Q: The target is an aspartate/glutamate racemase family protein from Maribacter, and this may be only one domain of it. Target sequence: MTRVGVLGTTGTILAKVYPEVLSKYGIEVIQPSEDIQDLFVHPSIYDTRYGIKAFSNPVHQKAKENLSMAATYLSRKGAQAVILGCTEIPLAIQYEKIENSLIIDATTVLASALIRESKKMEQLV
The binder is a nanobody, with residues numbered straight along the chain. Starting sequence: DVQLVESGGGLVQPGGSLRLSCAYSGSFDYILGLDWYRQAPGKERELVAGIFHFFSDDADSTNYADSVKGRFTISRDSAKNTVYLQMNSLKPEDTAVYYCNARVFLDGYARQYWGQGTQVTVSS

Predicted complex (target, then binder):
Amino acid sequence: MTRVGVLGTTGTILAKVYPEVLSKYGIEVIQPSEDIQDLFVHPSIYDTRYGIKAFSNPVHQKAKENLSMAATYLSRKGAQAVILGCTEIPLAIQYEKIENSLIIDATTVLASALIRESKKMEQLV
Amino acid sequence: DVQLVESGGGLVQPGGSLRLSCAYSGSFDYILGLDWYRQAPGKERELVAGIFHFFSDDADSTNYADSVKGRFTISRDSAKNTVYLQMNSLKPEDTAVYYCNARVFLDGYARQYWGQGTQVTVSS
């Protein structure tokens, strides 16, 4: 698996958090375009009328549909997996695949990367 | 609302060709995607081919299932509000009901619409 998509908060996307970490392990990261982030992802988390931070039990159908479209976007751009990169998005995306792409919890990806970096630091001591 | 009407299905021998059409109409702000799916008896519905045009893209993108690459071609004619699936070198395994699907942007979010399906039968 060498190409992954990421859904996350706008702050995480703009800061390039996932590309910077994952490139160390040879993983290309595909992020939403500005339009997809602004129209489908950001409001699904933050919009006071339907966003997950306002309505999470249950998650509003509009947030589910918009996040599903954003995940489809990443899959169609060639992502082999789509990483759910914040704690809110897994509440809306509770299936394990979209089209031919896996859905992956970001905690698993980041934990593996952090363990490898910790082992590198031990070797330098 | 968006309505989708498929046509062009039928019975064909292995190695033959068919061209499916899907006429779409109705109200929407943007069409984000036009796809062909298929479903054989007892199997799950699967994506066959799709055309996507995300807002800031310069041109349409296409995507194909591995099982049809090189044999099927999706295209659209926006002036006729129609998407096509050209199916060449047909195999018995392509026998299925073929469905048109539209993903649109309307009233601030994505919506999906399905056609009624058209039967394709490939048999010797």
Where do the two meet?

A: Mostly on target helices, at D35, I36, L39, F40, K62, E65, N66, M69, T72, Y73, R76 and K77, with loop residues Y50 and E99 nearby. It is a mixed surface: greasy patches at L39, F40 and M69, with charges around them. On the binder, CDR1 places L32 on target M69 and pairs D35 with target R76. In CDR2, F52 lies on R76, F54 on M69 and Y73, and F55 on D35, L39 and F40, while D57 forms a salt bridge with K77. In CDR3, F105 rests on F40, Y109 on K62 and E65, and A110 on F40 and M69. Everything here is computed, structures and outcomes alike; nobody has measured binding. Each trial is compared with the incumbent, the best design so far.

Q: The first trial joins two CDR2 mutations, G50E and F55W. G50 lies near target R76, and F55 sits among D35, L39 and F40. What happens?

A: Predicted affinity falls sharply, and the incumbent stays. G50 made only slight contact with R76, whereas F55 was a real hydrophobic anchor. With E50 and W55 in place, the model cannot settle on a reliable arrangement, so there are no new contacts to interpret. Tryptophan is bulkier than phenylalanine and may not fit the same space, but the added charge at 50 could equally be at fault. The pair can't be separated here.

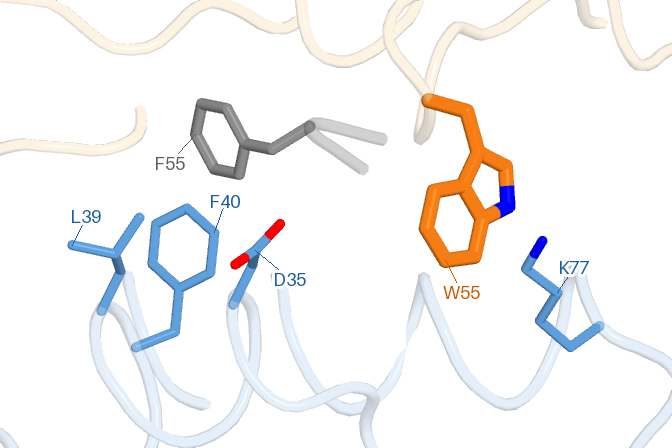
Close-up of F55W laid onto the earlier design's pose, with the old side chain gray, the new one orange, and target residues D35, L39, F40 and K77 blue. Throughout, dashed lines are the polar contacts of just the one model drawn; only those that persist from model to model count as bonds in the text.

Q: Next, F54L, also in CDR2. Can leucine stand in for a phenylalanine that touches target M69 and Y73?

A: It is disfavored by the calculation, and the starting design remains the incumbent. F54 covered M69 and Y73 with an aromatic ring; L54 has no dependable placement in the model. Leucine is still hydrophobic but lacks the ring, which probably matters beside a tyrosine and a methionine.

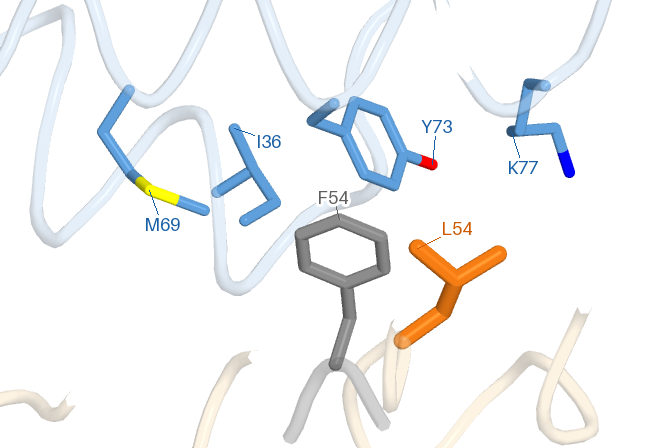
Close-up of F54L, with target residues I36, M69, Y73 and K77.

Q: The third trial moves to CDR3, with Y109E and A110G together. Y109 lies over target K62 and E65, and A110 touches F40 and M69.

A: The modelled interface deteriorates, so neither mutation is kept. E109 still contacts K62, but its negative charge now sits close to that of E65. G110 keeps the backbone hydrogen bond to N66 and loses the side-chain contacts with F40 and M69. Binder L32 also lets go of M69. The likeliest reason is the clash of like charges at E65 plus the lost hydrophobic contact, though the shares of the two mutations are unknown.

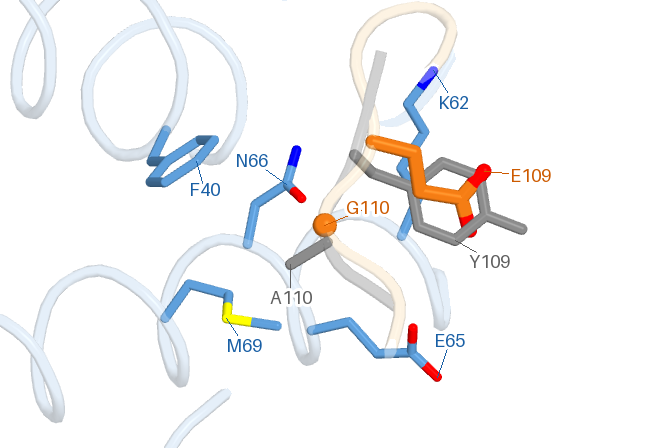
Close-up of A110G and Y109E, with target residues F40, K62, E65, N66 and M69.

Q: What about F105Y in CDR3, where the phenylalanine rests on target F40?

A: Predicted affinity rises, and F105Y joins the incumbent. Y105 stays on F40 just as F105 did, so the aromatic contact survives while the side chain gains a hydroxyl. The listed contacts don't show why that helps.

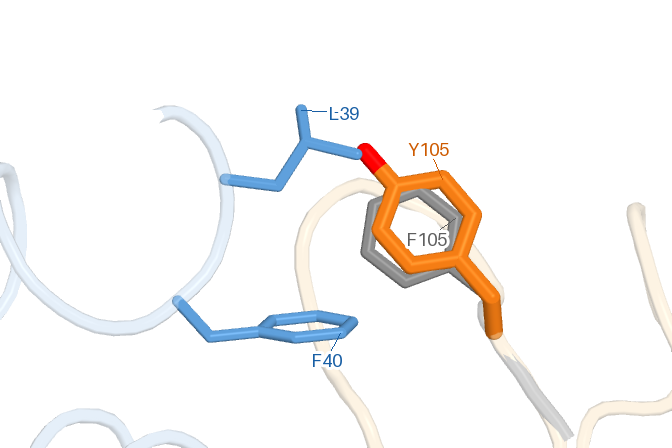
Close-up of F105Y, with target residues L39 and F40.

Q: On that new incumbent, G108N and Q112K are tried together. G108 gives a backbone hydrogen bond to target N66, and Q112 has no lasting contact with the target.

A: This version is much less likely to bind, by the model, and both mutations are dropped. N108 gives up the hydrogen bond and only grazes Y50, K62 and N66, while K112 finds no steady partner. The lost hydrogen bond may contribute, but this trial alone can't say which mutation does the harm.

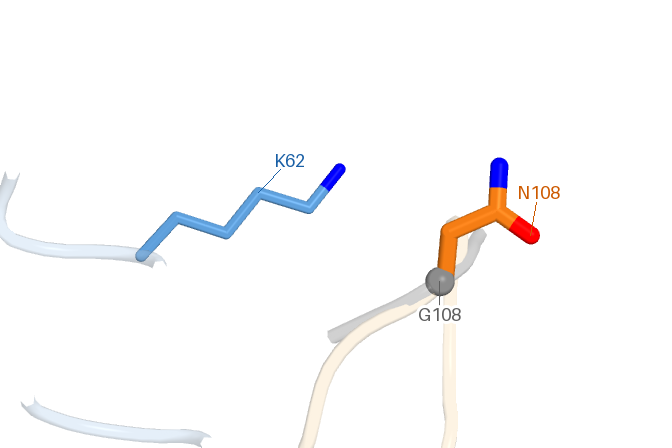
Close-up of G108N, with target residue K62.

Q: Then G108N comes back, this time with R103K. In the incumbent, R103 touches target M69, forms a salt bridge with E99 and sits near the like-charged R76.

A: The modelled interface improves, and both mutations are carried forward. K103 keeps its hold on M69 and its position near R76 but loses the salt bridge with E99. N108 again gives up the backbone hydrogen bond to N66, leaving glancing contact with Y50 and N66. Binder D35 also moves away from the like-charged E99. On paper more is lost than gained, so the contacts don't account for the result. G108N is evidently tolerable in this pairing, but its own effect remains unknown.

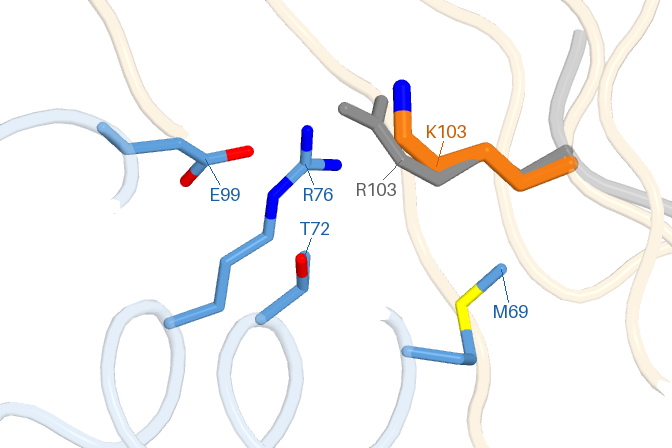
Close-up of R103K, with target residues M69, T72, R76 and E99.

Q: Q112K now gets a trial by itself, on the incumbent with Y105, K103 and N108. Does the lysine find something to hold?

A: It does, yet the mutation is disfavored by the calculation and isn't kept. K112 makes a hydrogen bond to target S68, where Q112 had no steady contact. Meanwhile, binder Y105 loses its contact with L39. One plausible reading is that a new polar contact doesn't repay the weakened hydrophobic one.

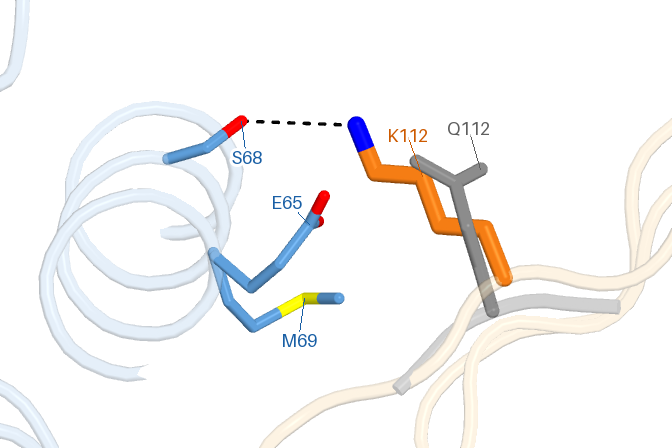
Close-up of Q112K, with target residues E65, S68 and M69.

Q: The next trial pairs F52I in CDR2 with A110P in CDR3. F52 lies against target R76; A110 touches F40 and M69 and gives a backbone hydrogen bond to N66.

A: Predicted affinity drops by a large margin, and the incumbent is unchanged. Neither I52 nor P110 has a trustworthy position in the model. Proline has no backbone NH to offer and is rigid, while isoleucine lacks the aromatic ring of phenylalanine. Either change could be harmful, and the trial doesn't tell them apart.

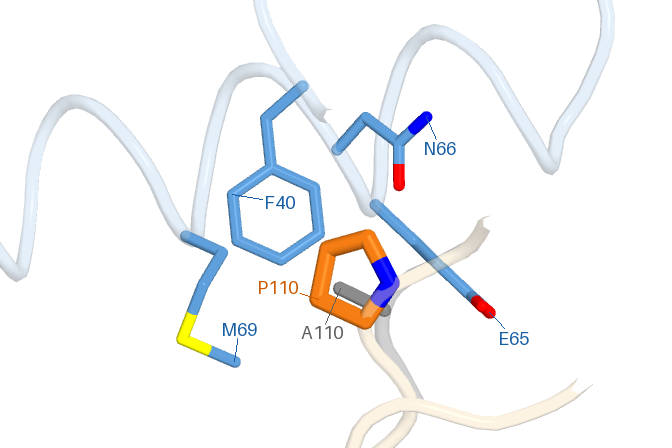
Close-up of A110P laid onto the earlier design's pose, with target residues F40, E65, N66 and M69.

Q: Suppose position 110 gets more bulk instead: A110F, alone?

A: The modelled interface deteriorates badly, and A110 stays. F110 keeps F40, M69 and the backbone hydrogen bond to N66, and even adds contact with E65. Elsewhere, binder F54 gains M69 while F55 loses I36. More contact is plainly not the same as a better prediction. Phenylalanine is far larger than alanine, so crowding is a reasonable suspicion, though the contacts don't prove it.

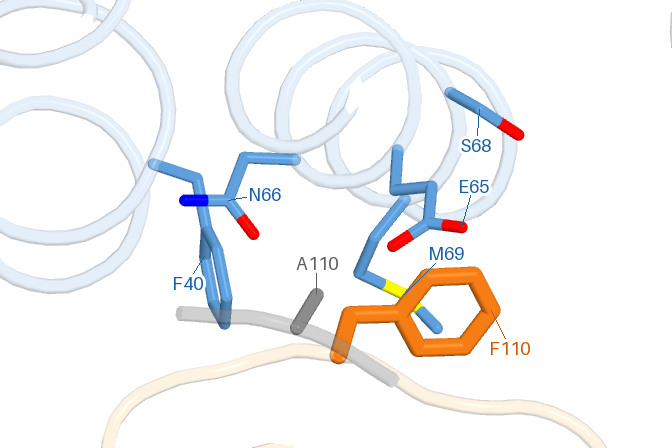
Close-up of A110F, with target residues F40, E65, N66, S68 and M69.

Q: F55W returns, now with K103P. In the incumbent, F55 covers target D35, I36, L39 and F40, and K103 touches M69 near R76.

A: The pair is strongly disfavored by the calculation, and the incumbent holds. The model offers no dependable pose for W55 or P103. Proline removes the long, charged lysine side chain, and tryptophan adds bulk where phenylalanine already fits. Both trials of F55W have gone badly, but each time with a companion, so suspicion of the tryptophan stops short of proof.

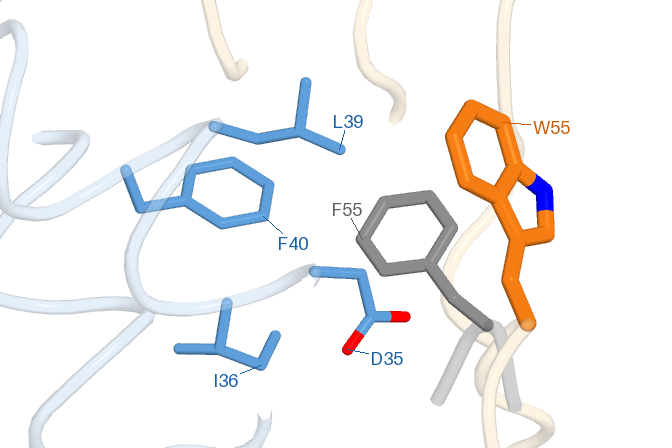
Close-up of F55W, with target residues D35, I36, L39 and F40.

Q: F52Y is a gentler change than F52I. Does tyrosine work against target R76?

A: By the model, it is less likely to bind, and F52 remains. Y52 still lies on R76 and adds a side-chain hydrogen bond to that residue's backbone. The contacts look richer, so they don't explain the fall. A hydroxyl accepted at position 105 isn't automatically welcome at 52.

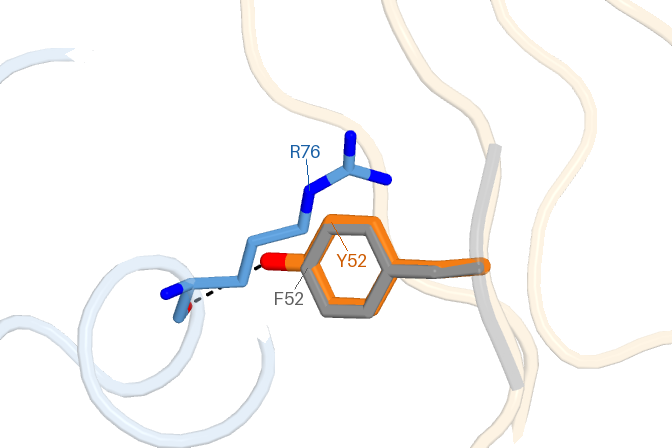
Close-up of F52Y, with target residue R76.

Q: Back in CDR3, Y105S and N108I are tried together. Y105 covers target L39 and F40, and N108 only brushes Y50 and N66.

A: Predicted affinity falls steeply, and neither mutation is adopted. S105 and I108 both lack a reliable placement. Serine is small and polar, a poor substitute for an aromatic ring on L39 and F40, which probably costs something. How much I108 contributes is unclear.

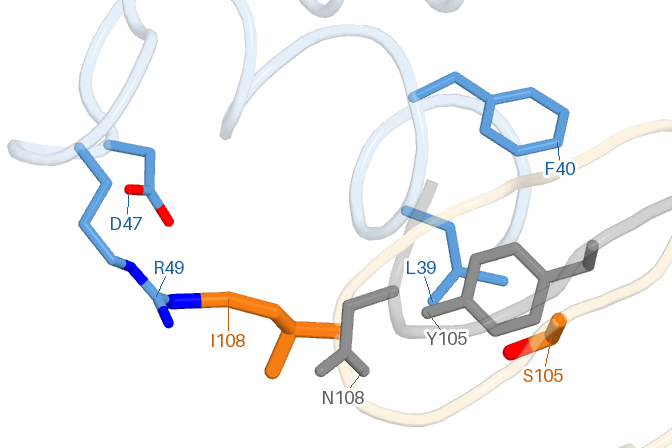
Close-up of N108I and Y105S, with target residues L39, F40, D47 and R49.

Q: G33I is in CDR1, at a glycine with no steady target contact. What does a larger side chain do there?

A: The modelled interface improves, and I33 enters the incumbent. It now rests on target R76, giving the binder a hydrophobic contact where glycine had no side chain to offer. That is the likely benefit, and it comes even though binder D35 again sits near the like-charged E99.

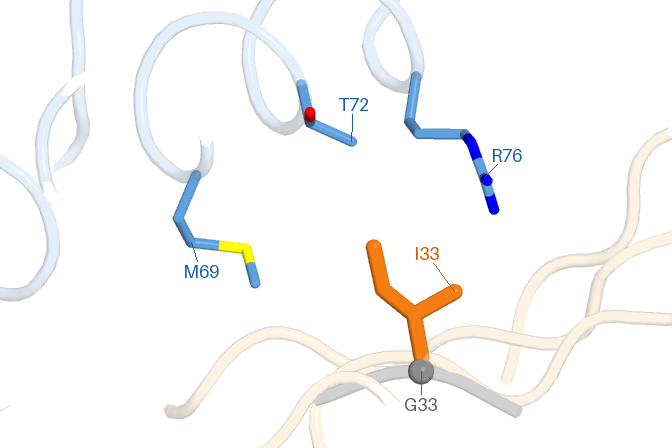
Close-up of G33I, with target residues M69, T72 and R76.

Q: S56A removes a hydroxyl in CDR2, beside target D35. Is it missed?

A: Hardly: predicted affinity stays about level, and the incumbent keeps S56. Serine and alanine alike make only faint contact with D35, which suggests that the hydroxyl does little here.

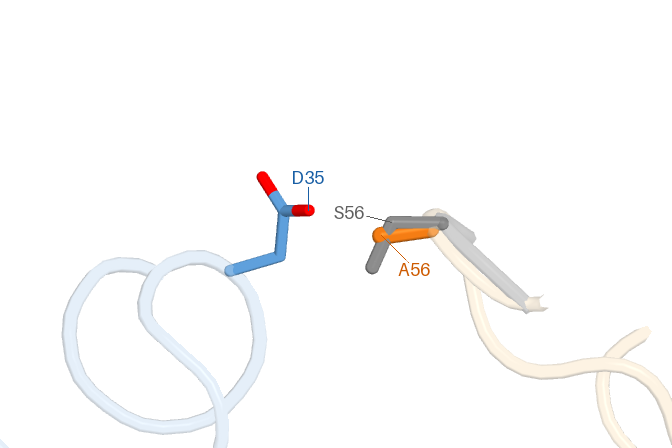
Close-up of S56A, with target residue D35.

Q: And F54V, on an incumbent where F54 lies on target Y73 and R76?

A: It is far less likely to bind, by the model, so F54 stays. V54 keeps Y73 and reaches D35 and I36, but loses R76. Around it, binder I33 gains M69 and F52 gains Y73, while F55 loses both I36 and F40, and D35 moves away from E99. Valine, like leucine earlier, is a smaller side chain without a ring, and the neighbouring gains don't make up for it.

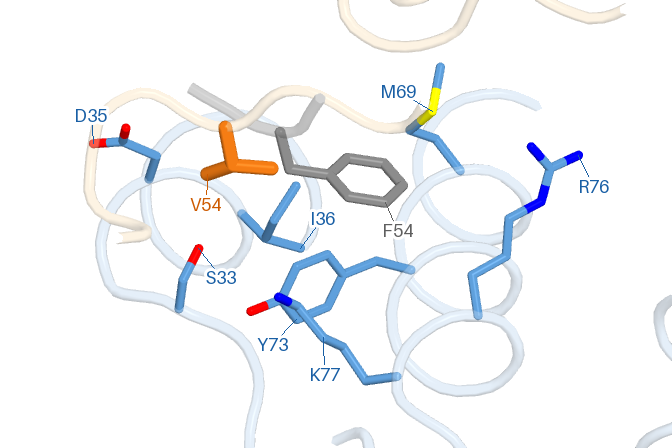
Close-up of F54V, with target residues S33, D35, I36, M69, Y73, R76 and K77.

Q: Which design ends up best?

A: The one carrying G33I, R103K, F105Y and G108N. Its predicted affinity is far above that of the starting design, and the model is confident of its interface. Best sequence: DVQLVESGGGLVQPGGSLRLSCAYSGSFDYILILDWYRQAPGKERELVAGIFHFFSDDADSTNYADSVKGRFTISRDSAKNTVYLQMNSLKPEDTAVYYCNAKVYLDNYARQYWGQGTQVTVSS

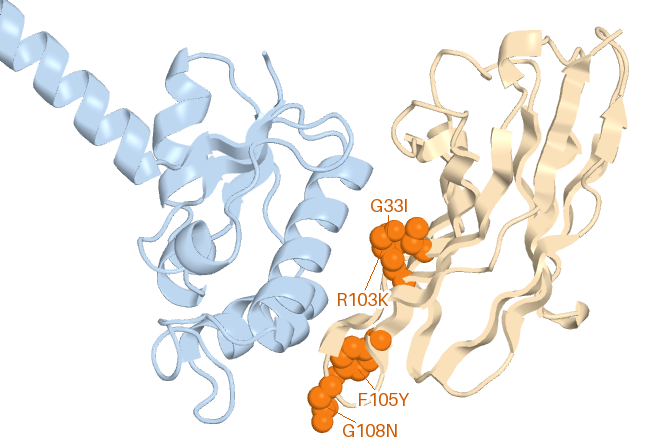
The whole complex, with the target pale blue, the binder pale orange, and the side chains that differ from the start shown as orange spheres.

Q: So what does this target want from a binder?

A: The predictions favor an aromatic core. At 54, phenylalanine beats both leucine and valine, each tested alone. At 52 it beats tyrosine, and isoleucine fared badly in company. At 55, phenylalanine covers D35, I36, L39 and F40, and tryptophan is best avoided, though it was never tested alone. At 105, tyrosine is preferred to phenylalanine over L39 and F40; serine failed, but alongside another mutation.

Around that core, position 33 rewards a hydrophobic side chain against R76. Position 110 seems to want alanine: phenylalanine is clearly disfavored, while glycine and proline failed only in pairs. Lysine at 103 and asparagine at 108 are supported together, not separately. Lysine at 112 is worth avoiding, and 56 is permissive, at least to alanine.

Charge should complement the target. Binder D35 facing R76 and D57 facing K77 look worth keeping, although neither was varied. A negative charge at 109, near E65, looks risky, with the caveat that it was tried only with A110G. Finally, an added contact is no guarantee: Q112K, A110F and F52Y each gained one, and each was predicted to bind less well.